Side-chain replacements in a nanobody against glutathione S-transferase

The target is glutathione S-transferase from Sneathiella.

Target sequence: MSDTILVIGNKRYSSWSLRGWLAARLSGLDFTEVLVPLYRADTPERLKEVNPKAPPKVPSLLIGDNAIWDTLAICEYLAERFPEAKLWPEDTFTRAHARSVVAEMHSSFAALRDHIPMDLSKHLAYEAQPADVAADIARICEIWRQCRADYSAAGPYLFGQISVADVFFAPVLVRFHSRSIPLDDVCQAYFDTLWALLEFVDWRSAAEKEEWVITDYGPK

Starting nanobody, numbered sequentially along the chain: QVQLQQSGGGLVQAGGSLRLSCAASGRIPVNAVVGWFRQAPGKEREFVGGISLYRGLTTYADSVRGRFTISRDDAKATVYLQMNSLKPEDTAVYYCATASQDDGAVLPSDYRIWGQGTQVTVSS

All structures and outcomes here are computed, and none has been checked by measuring binding.

1. What does A99G, in the binder's CDR3, do to the starting design? Prediction: binding is stronger. Neither alanine nor glycine makes a lasting contact with the target, so the contacts do not explain the gain. Glycine allows backbone angles that alanine disfavors, which may help the loop settle. This variant becomes the baseline, the best design so far.

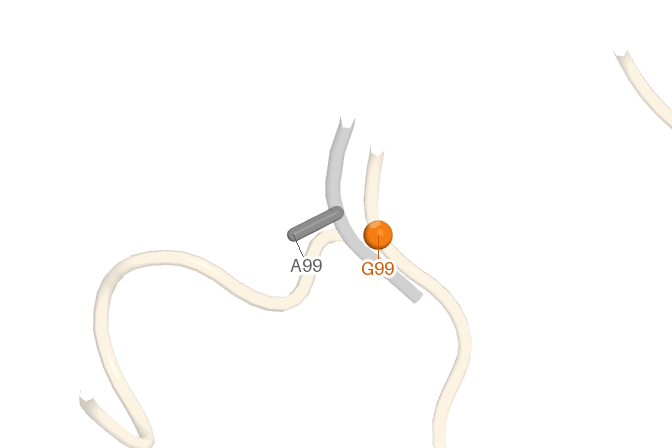
A99G has no target residue near enough to draw; in the close-ups, the old side chain is gray, the new one orange and target residues blue. Dashes in these pictures mark polar contacts in a single prediction; the text counts only contacts that most of the models share.

2. How does the baseline respond to L57F/Q101F, which puts one phenylalanine in CDR2 and another in CDR3? Prediction: binding is improved. The binder's L57 had no regular partner, whereas F57 reaches target I214. Its Q101 lay against target Y39 and made a backbone hydrogen bond to it; F101 gives up that bond but touches both Y13 and Y39 of the target. Elsewhere, binder R55 gains a hydrogen bond to the backbone of target M118, and binder A105 meets target Y39. The binder loses Y54's hydrogen bond to target D119 and L107's contact with target P56. Aromatic rings plausibly suit these tyrosine and aliphatic surfaces, though neither replacement can be credited alone. Both are carried forward.

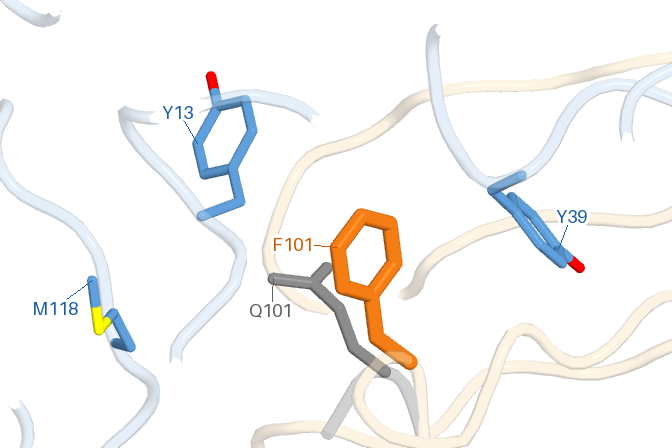
Q101F is shown with target Y13, Y39 and M118.

3. What follows from exchanging a charge for a ring with R55Y in CDR2? Prediction: binding is essentially unchanged. Like the arginine, the tyrosine rests against target Y13 and hydrogen bonds to the backbone of target M118. It adds a contact with target D119, while binder Y54 regains its hydrogen bond to that aspartate and binder R112 forms a salt bridge with target D114. These additions bring no clear benefit, and the positive charge at 55 appears dispensable. The baseline keeps R55.

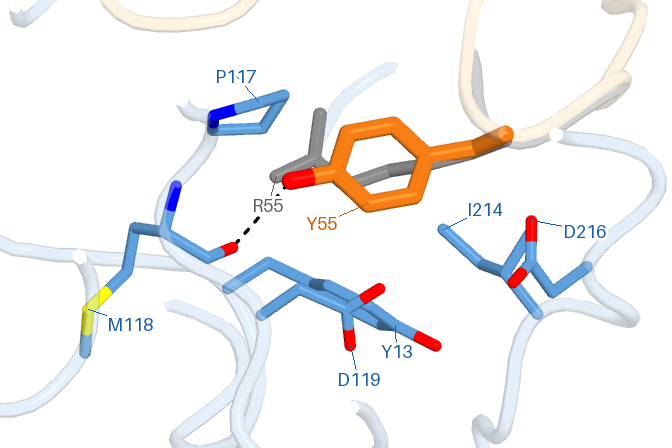
R55Y is shown with target Y13, P117, M118, D119, I214 and D216.

4. What is the effect of I28P in CDR1? Prediction: binding is weaker. The isoleucine only grazes target H115, and proline loses even that. The larger change is next door, where binder R27 loses its packing and hydrogen bond with target H115 and its salt bridge with target D132. Binder R112 does pair with target D114. Proline restricts the backbone and may turn R27 away from its partners. The baseline stands.

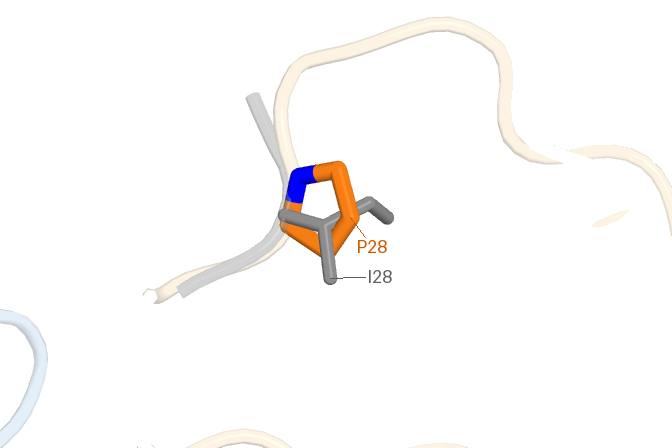
I28P is shown alone, with no target residue close enough to draw.

5. How does N31E/D102Y, spanning CDR1 and CDR3, compare with the baseline? Prediction: binding is much weaker, and the binder can no longer be placed reliably on the target. In the baseline, binder N31 hydrogen bonds to the backbones of target R113 and D114 and nestles against target D114 and P117, while binder D102 forms a salt bridge with target R175. Glutamate would bring a negative charge beside target D114, and tyrosine would remove the charge facing target R175. Either could be harmful, but there are no dependable new contacts to inspect. Neither is kept.

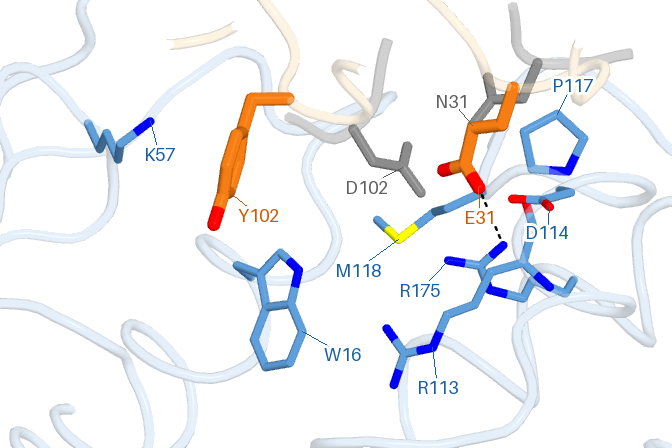
N31E/D102Y is shown with target W16, K57, R113, D114, P117, M118 and R175.

6. What happens when R55Y is joined by V106I in CDR3? Prediction: this variant binds more strongly. Binder Y55 behaves as in variant 3, and the salt bridge from binder R112 to target D114 appears again. The binder's V106 touched target Y39 and P44; isoleucine, one carbon larger, keeps both and also reaches target R40 and A41. Since R55Y alone made little difference to the same baseline, the gain probably comes from I106 fitting this loop more fully, possibly in concert with Y55. Both replacements enter the baseline.

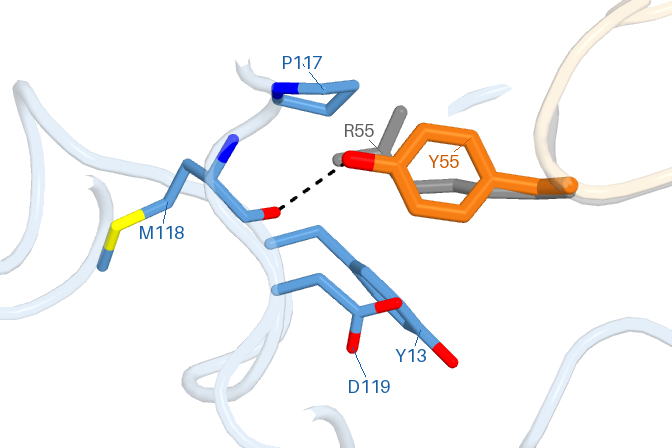
R55Y is shown with target Y13, P117, M118 and D119.

7. What does the same side chain do one position earlier, in A105I? Prediction: binding is sharply reduced. Isoleucine touches target Y39, just as alanine did, and finds no further partner. Meanwhile binder V33 loses contact with target Y39, binder I51 loses its backbone hydrogen bond to that tyrosine, and binder Y54 parts from target D119. The likely reason is that a branched side chain crowds the space around target Y39 and disturbs the other residues holding it. The baseline retains A105.

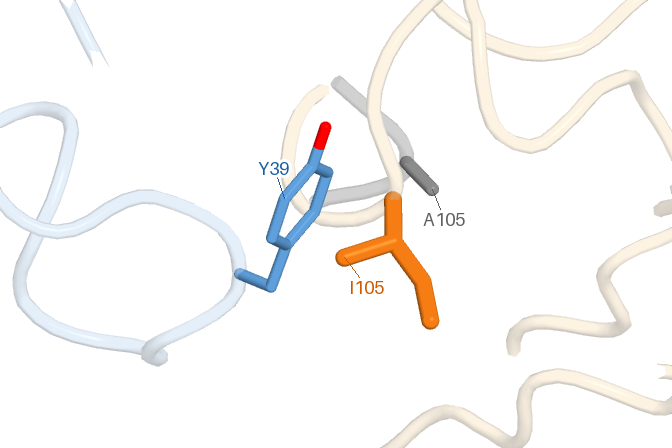
A105I is shown beside target Y39.

8. How does I28L/S52N, with one replacement in CDR1 and one in CDR2, fare? Prediction: binding is far weaker. Leucine brushes target H115 much as isoleucine did, while asparagine loses the serine's faint contact with target Y39. Binder V33 and I51 again let go of that tyrosine. Binder D103 trades its backbone hydrogen bond to target K57 for contacts with target S14 and W16, and binder Y54 gains a hydrogen bond to target D119. The larger asparagine may upset the fit around target Y39, although I28L could also contribute. Both are dropped.

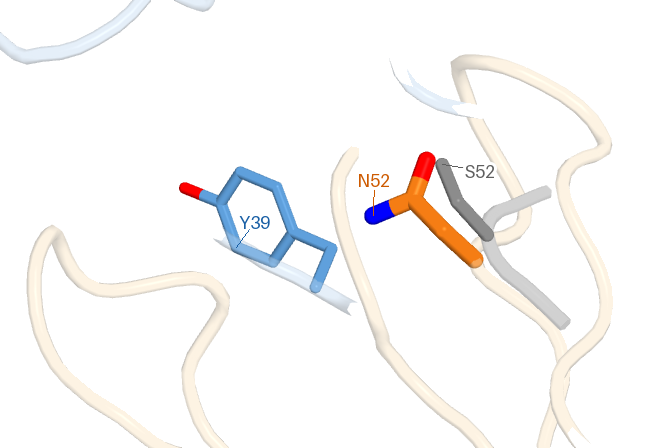
S52N is shown beside target Y39.

9. What comes of removing a CDR2 hydroxyl with T58I? Prediction: binding stays about the same. The threonine hydrogen bonds to the backbone of target G218, whereas isoleucine only skims target Y217. A bond near the target's chain end may be worth little, perhaps because water competes for it. T58 remains in the baseline.

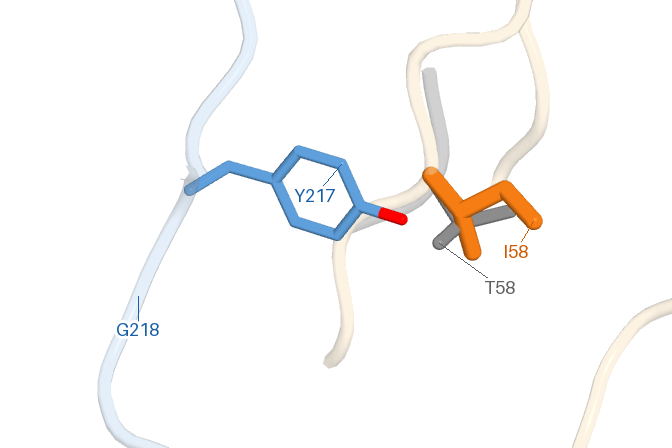
T58I is shown with target Y217 and G218.

10. What if bulk is moved between CDR3 neighbors, as in A105V/I106A? Prediction: binding is greatly reduced. The binder sits differently on the target. Position 105 leaves target Y39 for target T43 and L47, and A106 keeps only a glancing contact with target P44, having lost target Y39, R40 and A41. Binder I51 and T59 lose their hold on target Y39, and T59 also loses its hydrogen bond to the backbone of target A41. New contacts from binder Y54, Y55 and S100 do not compensate. Crowding at 105 and a gap at 106 are both plausible causes. The baseline is unaltered.

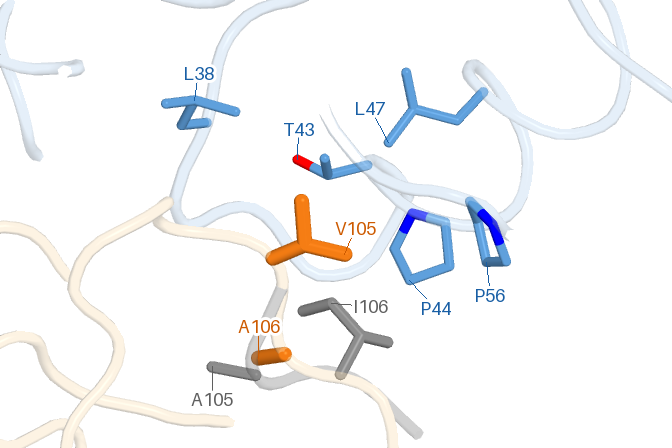
A105V/I106A is shown with target L38, T43, P44, L47 and P56, with the old binder laid onto the new pose.

11. What does P29Y/Y54K do across CDR1 and CDR2? Prediction: binding is much weaker, with no trustworthy arrangement of the complex. In the baseline, binder P29 lies against target D114, and binder Y54 covers target P117 and D119. Lysine could in principle pair with target D119, but it lacks a flat ring to lay on the proline and might be repelled by nearby target K122. Removing P29 may also loosen CDR1. The two effects cannot be separated, and neither replacement is adopted.

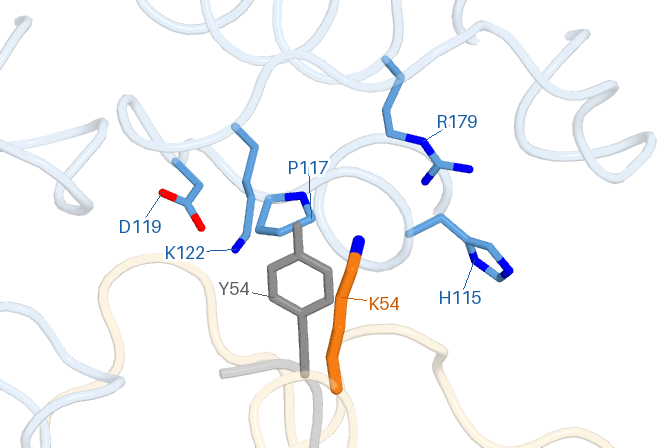
Y54K is shown with target H115, P117, D119, K122 and R179.

12. How does an aromatic side chain perform in CDR3 with I106W? Prediction: a large drop in binding follows. Tryptophan touches target Y39 and hydrogen bonds to its backbone, but gives up the isoleucine's contacts with target R40, A41 and P44. Binder I51 and T59 lose target Y39, and binder F57 loses target Y13, despite new contacts from binder Y54, S100 and L107. The broad, rigid ring seems unable to follow a surface that a compact aliphatic group fits. I106 stays.

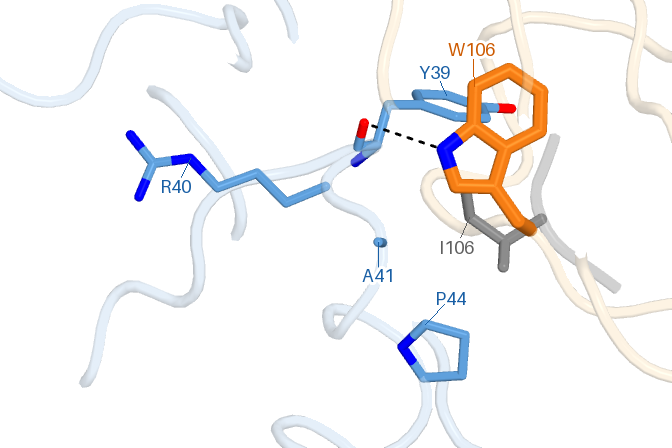
I106W is shown with target Y39, R40, A41 and P44.

13. What results from F57Y/T59K, both in CDR2? Prediction: binding is strongly reduced. Binder F57 touches target Y13, Y39, V213 and I214, of which tyrosine retains only Y39 and V213. Lysine at 59 lies along target Y39, R40 and A41, but lacks the threonine's hydrogen bond to the A41 backbone. Binder Y54 gains a hydrogen bond to target D119, while binder F47, Y55 and I106 each lose a contact. A hydroxyl in a largely nonpolar site and a positive charge beside target R40 could each be costly. The baseline keeps F57 and T59.

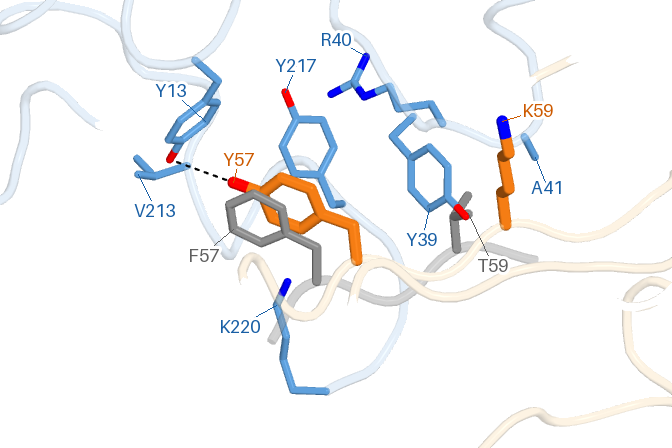
F57Y/T59K is shown with target Y13, Y39, R40, A41, V213, Y217 and K220.

14. How does N31F/I106F, adding rings to CDR1 and CDR3, compare? Prediction: the variant binds far more weakly. The binder adopts a different position. Its F31 keeps the backbone hydrogen bond with target D114 and the contacts with target D114 and P117, but cannot make the asparagine's hydrogen bond to the backbone of target R113. Its F106 touches target Y39 and R40 while missing A41 and P44. Binder V33 and I51 lose target Y39, and binder V30 loses target P117, although binder Y55, S100 and F101 find new contacts. The pattern at 106 recalls I106W, but N31F may share responsibility. Neither is retained.

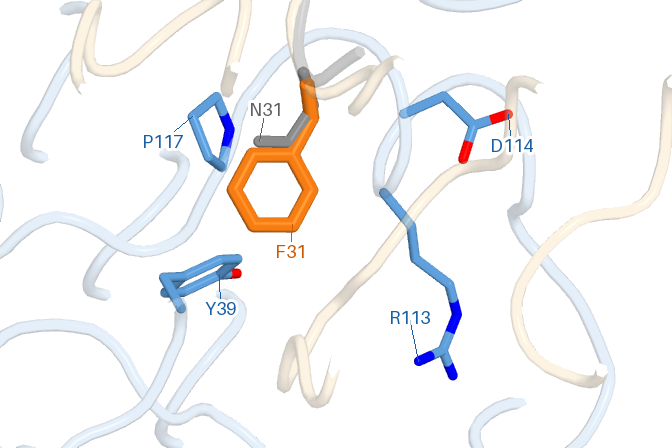
N31F is shown with target Y39, R113, D114 and P117.

15. What is the effect of I51L/Y54M in CDR2? Prediction: binding is considerably weaker. Leucine preserves the backbone hydrogen bond to target Y39. Methionine still touches target P117 but no longer reaches D119. Binder Y55 exchanges its hydrogen bond to the backbone of target M118 for one to target D119, binder F57 loses target Y13, and binder D103 loses its backbone bond to target K57. The ring at 54 may help position CDR2, though altered branching at 51 could also move the loop. The baseline stands.

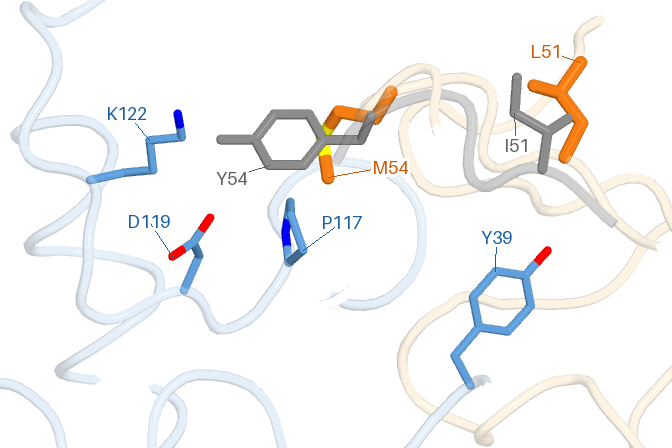
I51L/Y54M is shown with target Y39, P117, D119 and K122.

The best design overall is variant 6, carrying R55Y/L57F/A99G/Q101F/V106I. Its predicted binding is far stronger than that of the starting nanobody, and its interface is modelled with confidence.

Final sequence: QVQLQQSGGGLVQAGGSLRLSCAASGRIPVNAVVGWFRQAPGKEREFVGGISLYYGFTTYADSVRGRFTISRDDAKATVYLQMNSLKPEDTAVYYCATGSFDDGAILPSDYRIWGQGTQVTVSS

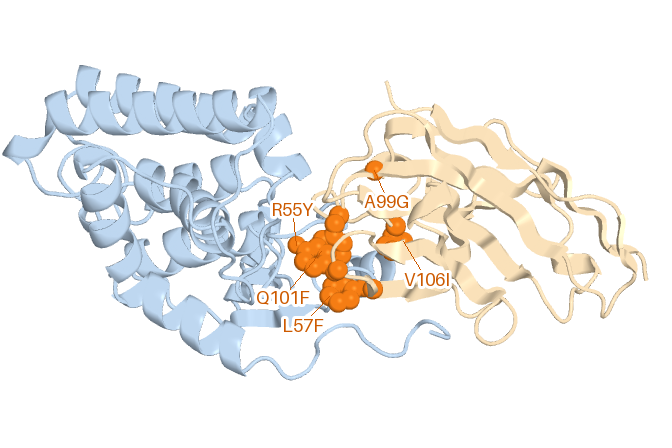
The final complex is shown with the target in pale blue, the binder in pale orange and the side chains that differ from the start as orange spheres.

The predictions favor a binder that closely surrounds target Y39 and follows its loop through R40 and A41 to P44. On the binder, that means phenylalanines at 57 and 101, a small alanine at 105, isoleucine at 106, threonine at 59, and support from V33 and the backbone of I51. Glycine is favored at 99, although it makes no lasting contact.

Along target R113 to D119, the favored arrangement has backbone hydrogen bonds from binder V30 and N31, an amide side chain at 31 and a tyrosine at 54, though 31 and 54 were only changed alongside other positions. Binder R27, D102, D110 and R112 supply opposite charges to target D132, R175, K57 and D114, respectively. Binder position 55 accepts arginine or tyrosine, and 58 accepts threonine or isoleucine.

The predictions argue against proline at binder position 28, branched side chains at 105 and aromatic rings at 106. Above all, they favor preserving the fit around target Y39: several variants gain hydrogen bonds while disturbing it, and their predicted binding is much weaker.